Editing a nanobody against a ubiquitin-like domain

The starting design was a 113-residue nanobody modelled against a domain from a bilaterian ubiquitin-like domain-containing protein. Every structure and binding outcome here was computed, and none was measured.

Target sequence: QINLKLILVSGKTKEFLFYPSDCVGVITQHVYENWPSGWSDEVLPPRNILRLIYQGRFLHGNVTLGALHLHPGSTTVMHLVMREQLPEPNYQGLV

Starting design: EVQLVESGGGVVQPGGSLRLSCVASRIGVILEIIAWYRQTPGNQRDWLATINRGGIALYADSVKGRFTVSRDNAKNTVYLQMNSLRPEDTALYYCRDMIRGYWGQGTLVTVSS

Residues are numbered sequentially along each chain, without an antibody numbering scheme. In the binder's CDR1 loop, Glu32 rested on target Val9 and Ile33 on target His79. In CDR2, Thr50 and Asn52 also met His79, while Arg53, Gly54 and Ile56 lay along the target's Ile7 to Gly11 stretch and Leu58 covered its Val77. In CDR3, Met98 sat against target Ile53 and Phe58, and Ile99 against target Val81. The binder's framework residues Tyr37 and Trp47 met the target loop around Gly56.

Each trial edited the best design so far, called the parent sequence, and was compared with it.

Trial 1. Asparagine 52 to methionine and arginine 100 to histidine gave a severely impaired binder in the prediction. Binder Asn52 had hydrogen-bonded to the backbone of target Leu8 and touched target His79, whereas Arg100 only grazed target Arg83. The variant could not be placed reliably. Methionine cannot replace that polar bond, which made it the likelier culprit, though the edits were not separated.

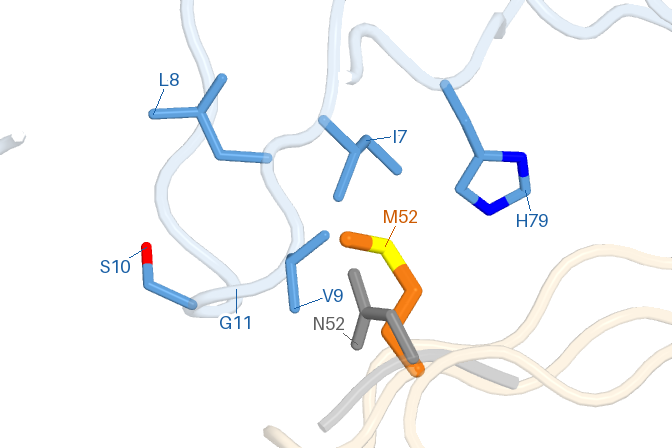
Asparagine 52 to methionine near target Leu8, Val9 and His79, with the old side chain gray, the new one orange and the target's residues blue. Dashes in these pictures mark polar contacts in a single prediction; the description keeps to bonds found in a majority of the models.

Trial 2. After leucine 58 to aspartate, the modelled interface was plausibly more stable. Binder Leu58 had rested on target Val77, and Asp58 instead hydrogen-bonded to target His79. Binder Met98 also gained contact with target Gly56, while Ile33 lost His79. A short carboxylate can accept a hydrogen bond from histidine, which may have suited this spot better than a purely greasy contact. The edit was carried forward.

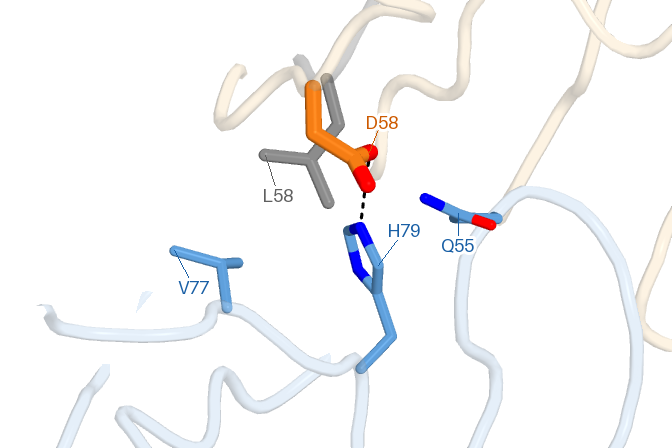
Leucine 58 to aspartate beside target Gln55, Val77 and His79.

Trial 3. Isoleucine 33 to threonine with asparagine 52 to aspartate was expected to weaken the complex greatly. No dependable binding arrangement emerged. Threonine reduced the nonpolar surface that binder Ile33 had offered target Val9, and aspartate lacks the hydrogen-bond donor of Asn52, which had bonded to the target's Leu8 backbone. Either change could have been responsible.

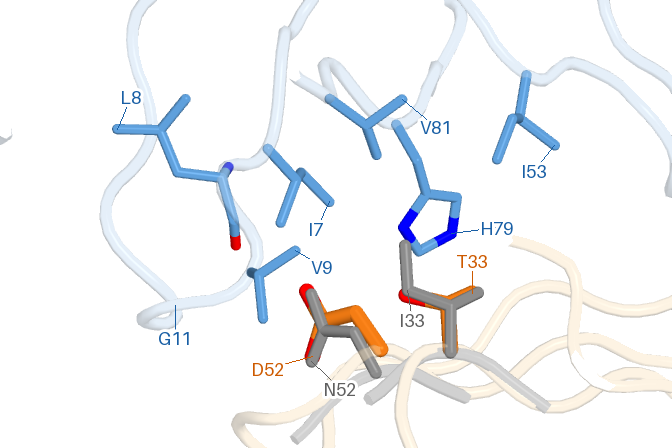
Isoleucine 33 to threonine and asparagine 52 to aspartate, laid onto the parent's pose near target Leu8, Val9 and His79.

Trial 4. With isoleucine 99 to valine and arginine 100 to serine, the binder's predicted hold was weaker. Val99 kept the backbone hydrogen bond to target Arg83 but lost the contact Ile99 had made with target Val81. Ser100 stayed marginal, like the arginine before it, and binder Met98 picked up target Phe58. Valine may simply have been too short, although the serine could also have contributed.

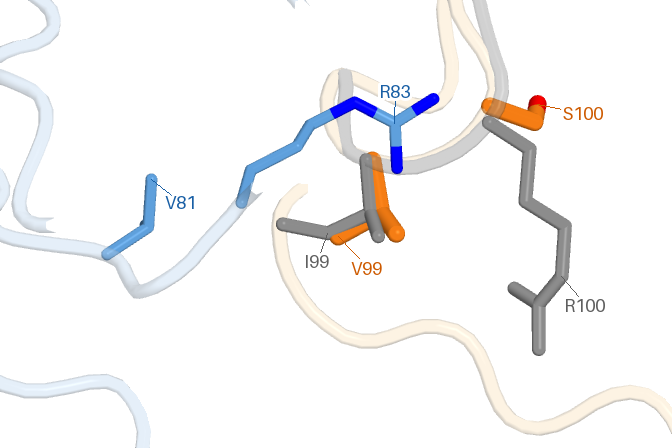
Isoleucine 99 to valine and arginine 100 to serine beside target Val81 and Arg83.

Trial 5. The computed effect on affinity of isoleucine 56 to valine with aspartate 58 to tyrosine was strongly detrimental. Binder Ile56 had covered target Ile7 and Gly11, and Asp58 had bonded to target His79. The variant's position on the target was too uncertain to interpret. Reduced nonpolar cover, a bulky ring in place of the carboxylate, or both might have accounted for this.

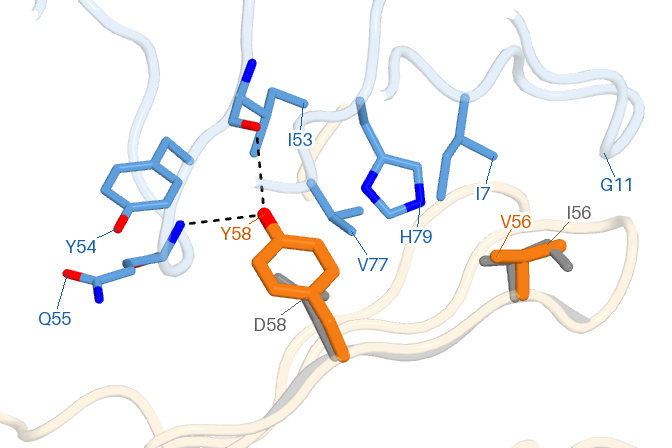
Isoleucine 56 to valine and aspartate 58 to tyrosine near target Ile7, Gly11, Val77 and His79.

Trial 6. It seemed that asparagine 52 to glutamine left predicted affinity about where it was. Binder Gln52 preserved the hydrogen bond to the target's Leu8 backbone and exchanged contact with His79 for Ile7 and Val9. Extra length was apparently tolerable when the amide remained. The parent sequence was retained.

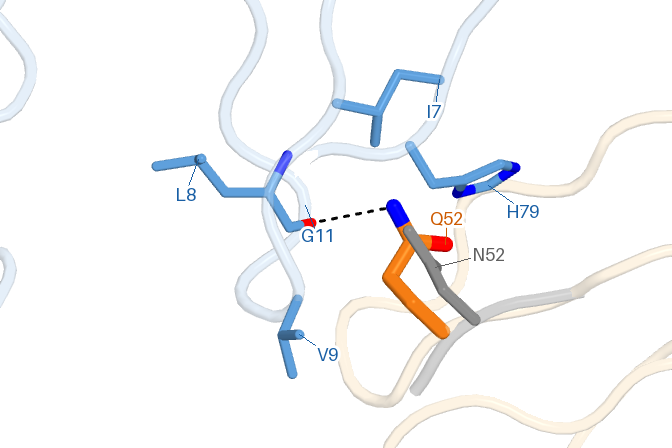
Asparagine 52 to glutamine among target Ile7, Leu8, Val9 and His79.

Trial 7. Arginine 53 to isoleucine with arginine 96 to glycine yielded an impaired binder in the model. The binder's new Ile53 still touched target Val9, but neighbouring Gly54 lost its backbone hydrogen bond to that residue. Gly96 gave up the arginine's faint contact with target Pro87 and Glu88, while binder Trp103 gained target Leu94. A branched side chain may have shifted CDR2, or glycine may have loosened the base of CDR3.

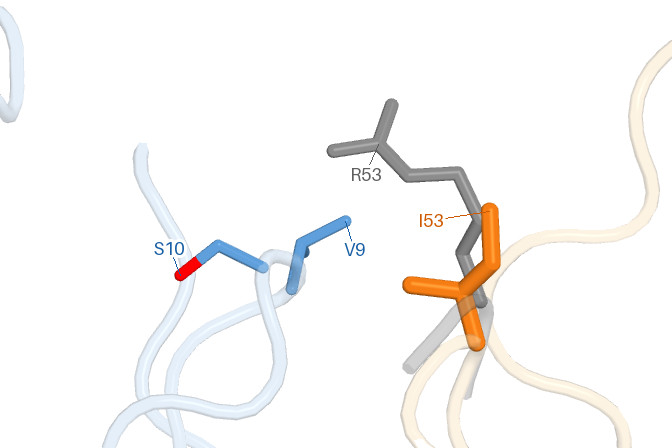
Arginine 53 to isoleucine beside target Val9 and Ser10.

Trial 8. After arginine 53 to leucine and aspartate 58 to glycine, the predicted interface was plausibly far less stable. The model offered no trustworthy placement. Leucine could in principle have covered target Val9 as binder Arg53 had, but glycine left no side chain to bond to target His79. The blame could not be divided between them.

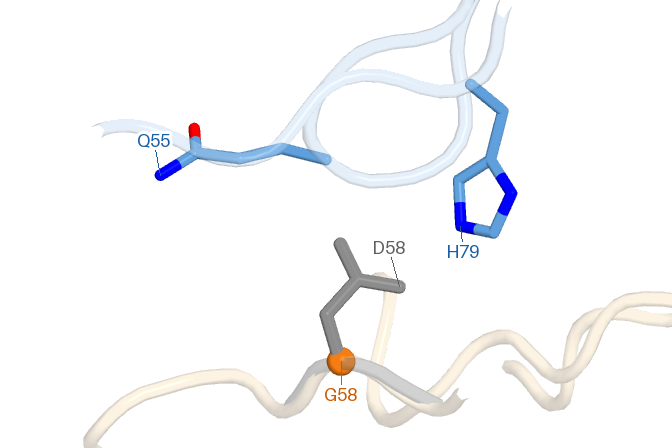
Aspartate 58 to glycine, laid onto the parent's pose near target Gln55 and His79.

Trial 9. Threonine 50 to glycine was expected to weaken the complex sharply. Binder Thr50 had pressed against target His79, and this edit alone left the binder without a credible docking position. Removing the side chain probably opened a gap over the histidine, and glycine may also have destabilized the binder's own strand.

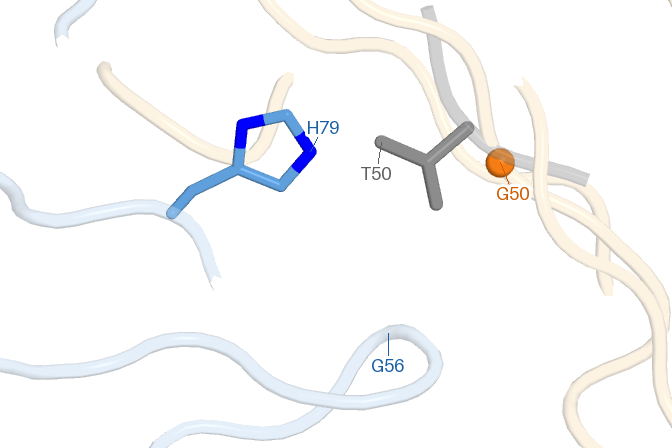
Threonine 50 to glycine near target Gly56 and His79.

Trial 10. With methionine 98 to tryptophan and isoleucine 99 to arginine, the computed hold on the target was much weaker. Binder Met98 had fitted against target Ile53 and Gly56, and Ile99 against target Val81, but the variant had no well-defined bound position. The rigid indole may have been too large, and arginine would have brought positive charge to a nonpolar patch near target Arg83.

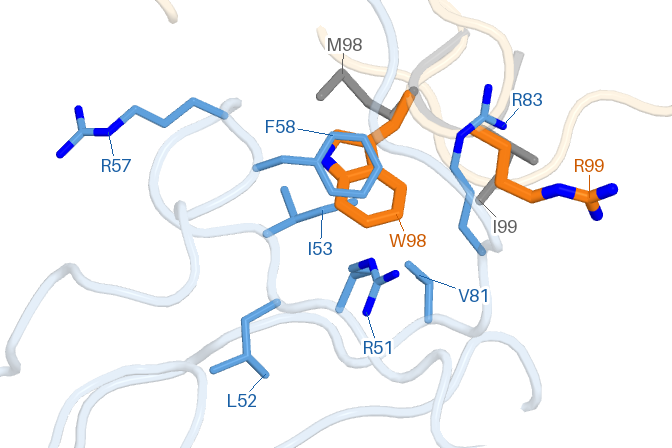
Methionine 98 to tryptophan and isoleucine 99 to arginine, laid onto the parent's pose near target Ile53, Phe58, Val81 and Arg83.

Trial 11. The predicted effect on affinity of asparagine 52 to threonine with glycine 101 to glutamate was beneficial. Binder Thr52 gave up target Leu8 and His79 to nestle against Val9 and hydrogen-bond to its backbone, as the backbone of binder Arg53 now did too. Where Gly101 had only brushed target Pro87, Glu101 lay against it and formed a salt bridge with target Arg83. Binder Ile33 moved from Val9 to His79, while Asp58 and Ile99 lost their hydrogen bonds to His79 and Arg83 respectively. Either new side chain could have driven the gain, and both were carried forward.

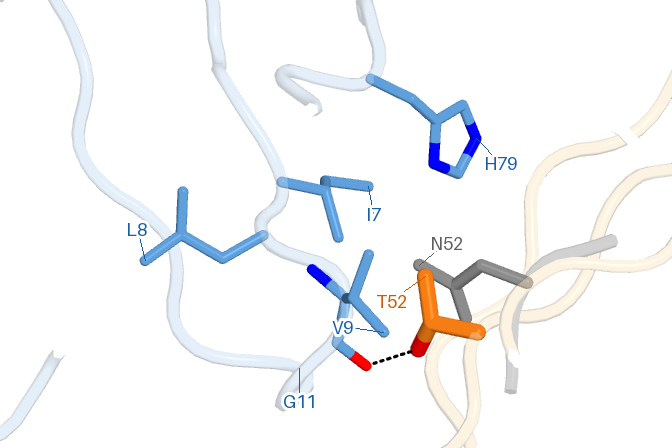
Asparagine 52 to threonine beside target Leu8, Val9 and His79.

Trial 12. Isoleucine 33 to phenylalanine with isoleucine 56 to valine appeared to leave predicted affinity far lower. Binder Phe33 kept target His79 and Val81 and also reached Val9 and Ile53, while Val56 still covered target Ile7 and Gly11. Elsewhere, binder Asp58 lost Val77, Met98 lost Gly56, and Glu101 eased away from Arg83 while gaining a salt bridge to target Arg51. The ring may have wedged the surfaces apart, but Val56 had also featured in trial 5 and remained a suspect.

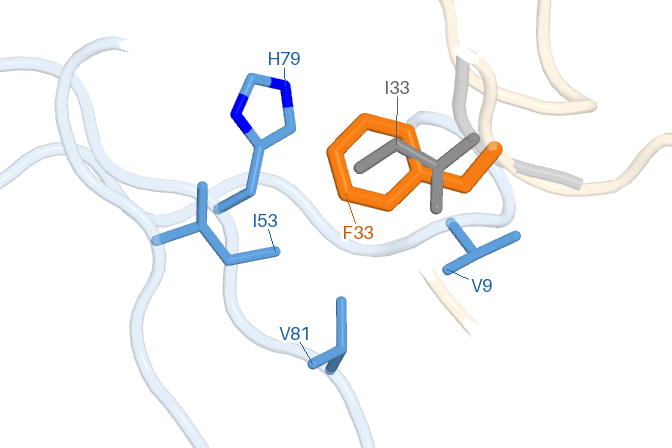
Isoleucine 33 to phenylalanine among target Val9, Ile53, His79 and Val81.

Trial 13. Glutamate 101 to asparagine produced a roughly equivalent binder in the prediction. Asn101 kept contact with target Pro87 but lost the salt bridge to target Arg83. Binder Ile99 regained its backbone hydrogen bond to Arg83, and Arg96 bonded to the target's Gly56 backbone. The salt bridge thus looked dispensable, perhaps because these bonds compensated. The parent sequence kept Glu101.

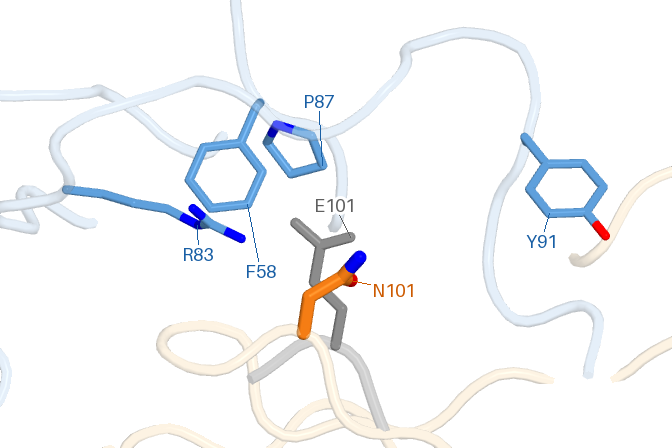
Glutamate 101 to asparagine near target Phe58, Arg83 and Pro87.

Trial 14. After isoleucine 34 to valine and isoleucine 99 to leucine, the modelled interface was plausibly more stable. Neither residue at binder position 34 touched the target consistently, and Leu99 rested on target Val81 just as Ile99 had. The contacts did not explain the gain, which might have come from subtler fit or from packing inside the binder. Both edits were carried forward.

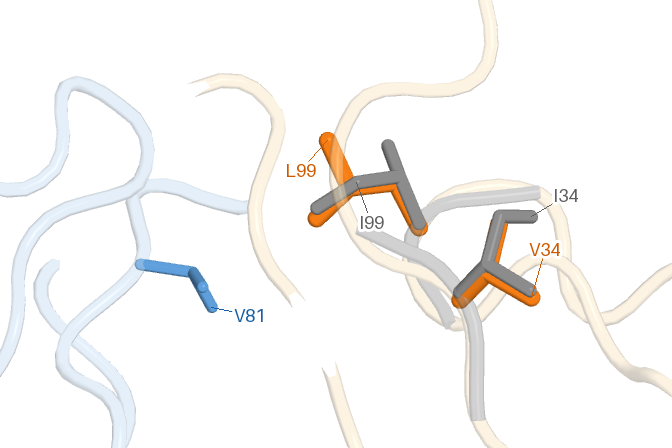
Isoleucine 34 to valine and isoleucine 99 to leucine, shown with target Val81.

Trial 15. Aspartate 58 to phenylalanine with glutamate 101 to tyrosine was expected to weaken the complex severely. Binder Asp58 had been sitting against target Val77, and Glu101 against target Arg83 and Pro87. The variant could not be docked with any certainty. Since the charge at position 101 had appeared expendable, aromatic bulk at either site or loss of the aspartate was a likelier cause.

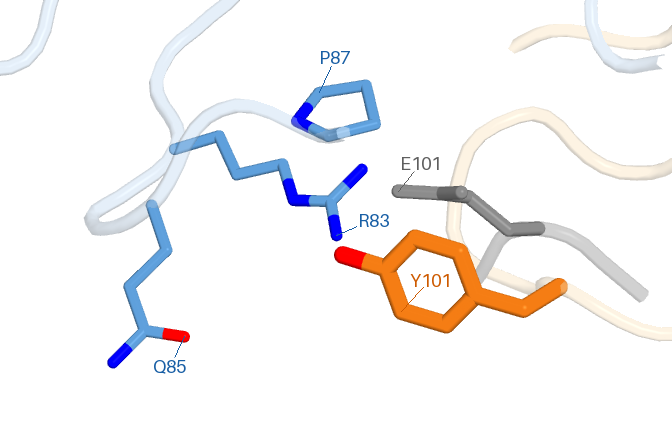
Glutamate 101 to tyrosine, laid onto the parent's pose near target Arg83, Gln85 and Pro87.

Trial 16. With glycine 54 to isoleucine and isoleucine 56 to arginine, the binder's predicted hold was far weaker. Ile54 touched target Ser10 and Gly11, but binder positions 52, 53 and 54 all lost their hydrogen bonds to the target's Val9 backbone. Arg56 kept target Ile7, reached Thr13 and bonded to the Gly11 backbone, yet came close to the like-charged target Lys5. Loop distortion and charge repulsion probably outweighed these additions and a new contact between binder Glu101 and target Phe58.

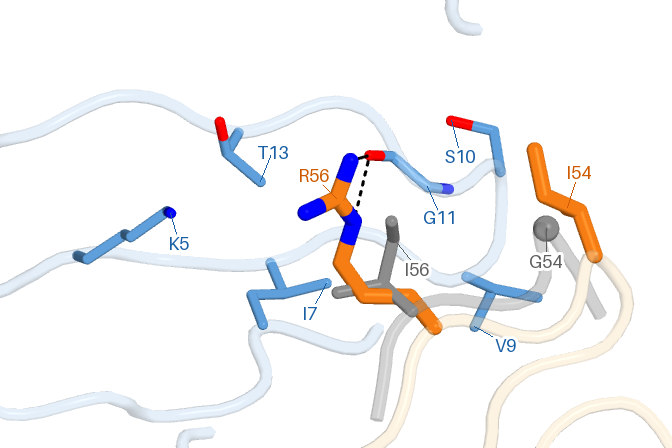
Glycine 54 to isoleucine and isoleucine 56 to arginine along target Lys5, Ile7, Val9, Ser10, Gly11 and Thr13.

The best design overall came from trial 14. It carried isoleucine 34 to valine, asparagine 52 to threonine, leucine 58 to aspartate, isoleucine 99 to leucine and glycine 101 to glutamate. It was predicted to bind far better than the starting design, and its interface was modelled with confidence.

Final design: EVQLVESGGGVVQPGGSLRLSCVASRIGVILEIVAWYRQTPGNQRDWLATITRGGIADYADSVKGRFTVSRDNAKNTVYLQMNSLRPEDTALYYCRDMLREYWGQGTLVTVSS

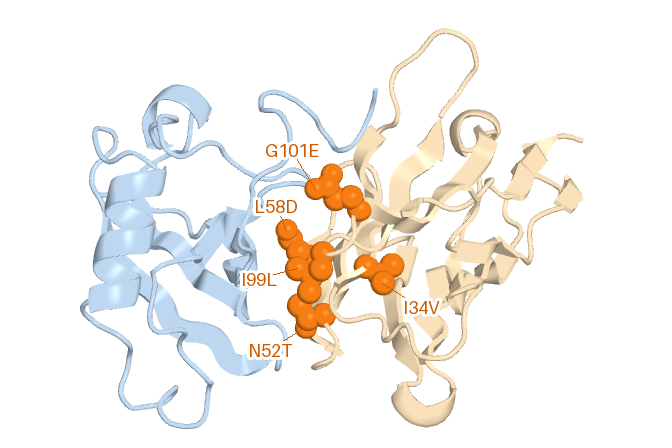
The whole final complex, with the target pale blue, the binder pale orange and the side chains that differ from the start as orange spheres.

For this target, the predictions favored a CDR2 loop bonded to the backbone around target Val9. That meant a neutral hydrogen-bonding side chain at binder position 52, threonine in the best design, followed by Arg53 and Gly54, with Ile56 covering target Ile7 and Gly11. Near target His79 and Val77, they favored Thr50 and Asp58, although the aspartate's hydrogen bond did not persist.

Over target Ile53, His79 and Val81, the preference was for medium-sized nonpolar side chains: binder Ile33, Met98 and Leu99, the last tested only together with Val34. Beside target Arg83 and Pro87, either glutamate or asparagine served at binder position 101. Framework Tyr37 and Trp47 stayed against the target's Gly56 loop but were never varied.

The clearest change to avoid was glycine at binder position 50. Evidence from paired edits also argued against aromatic rings at 33, 58, 98 and 101, bulk at 54, shortening at 56, 58 or 99, methionine or aspartate at 52, and positive charge near target Lys5 or Arg83.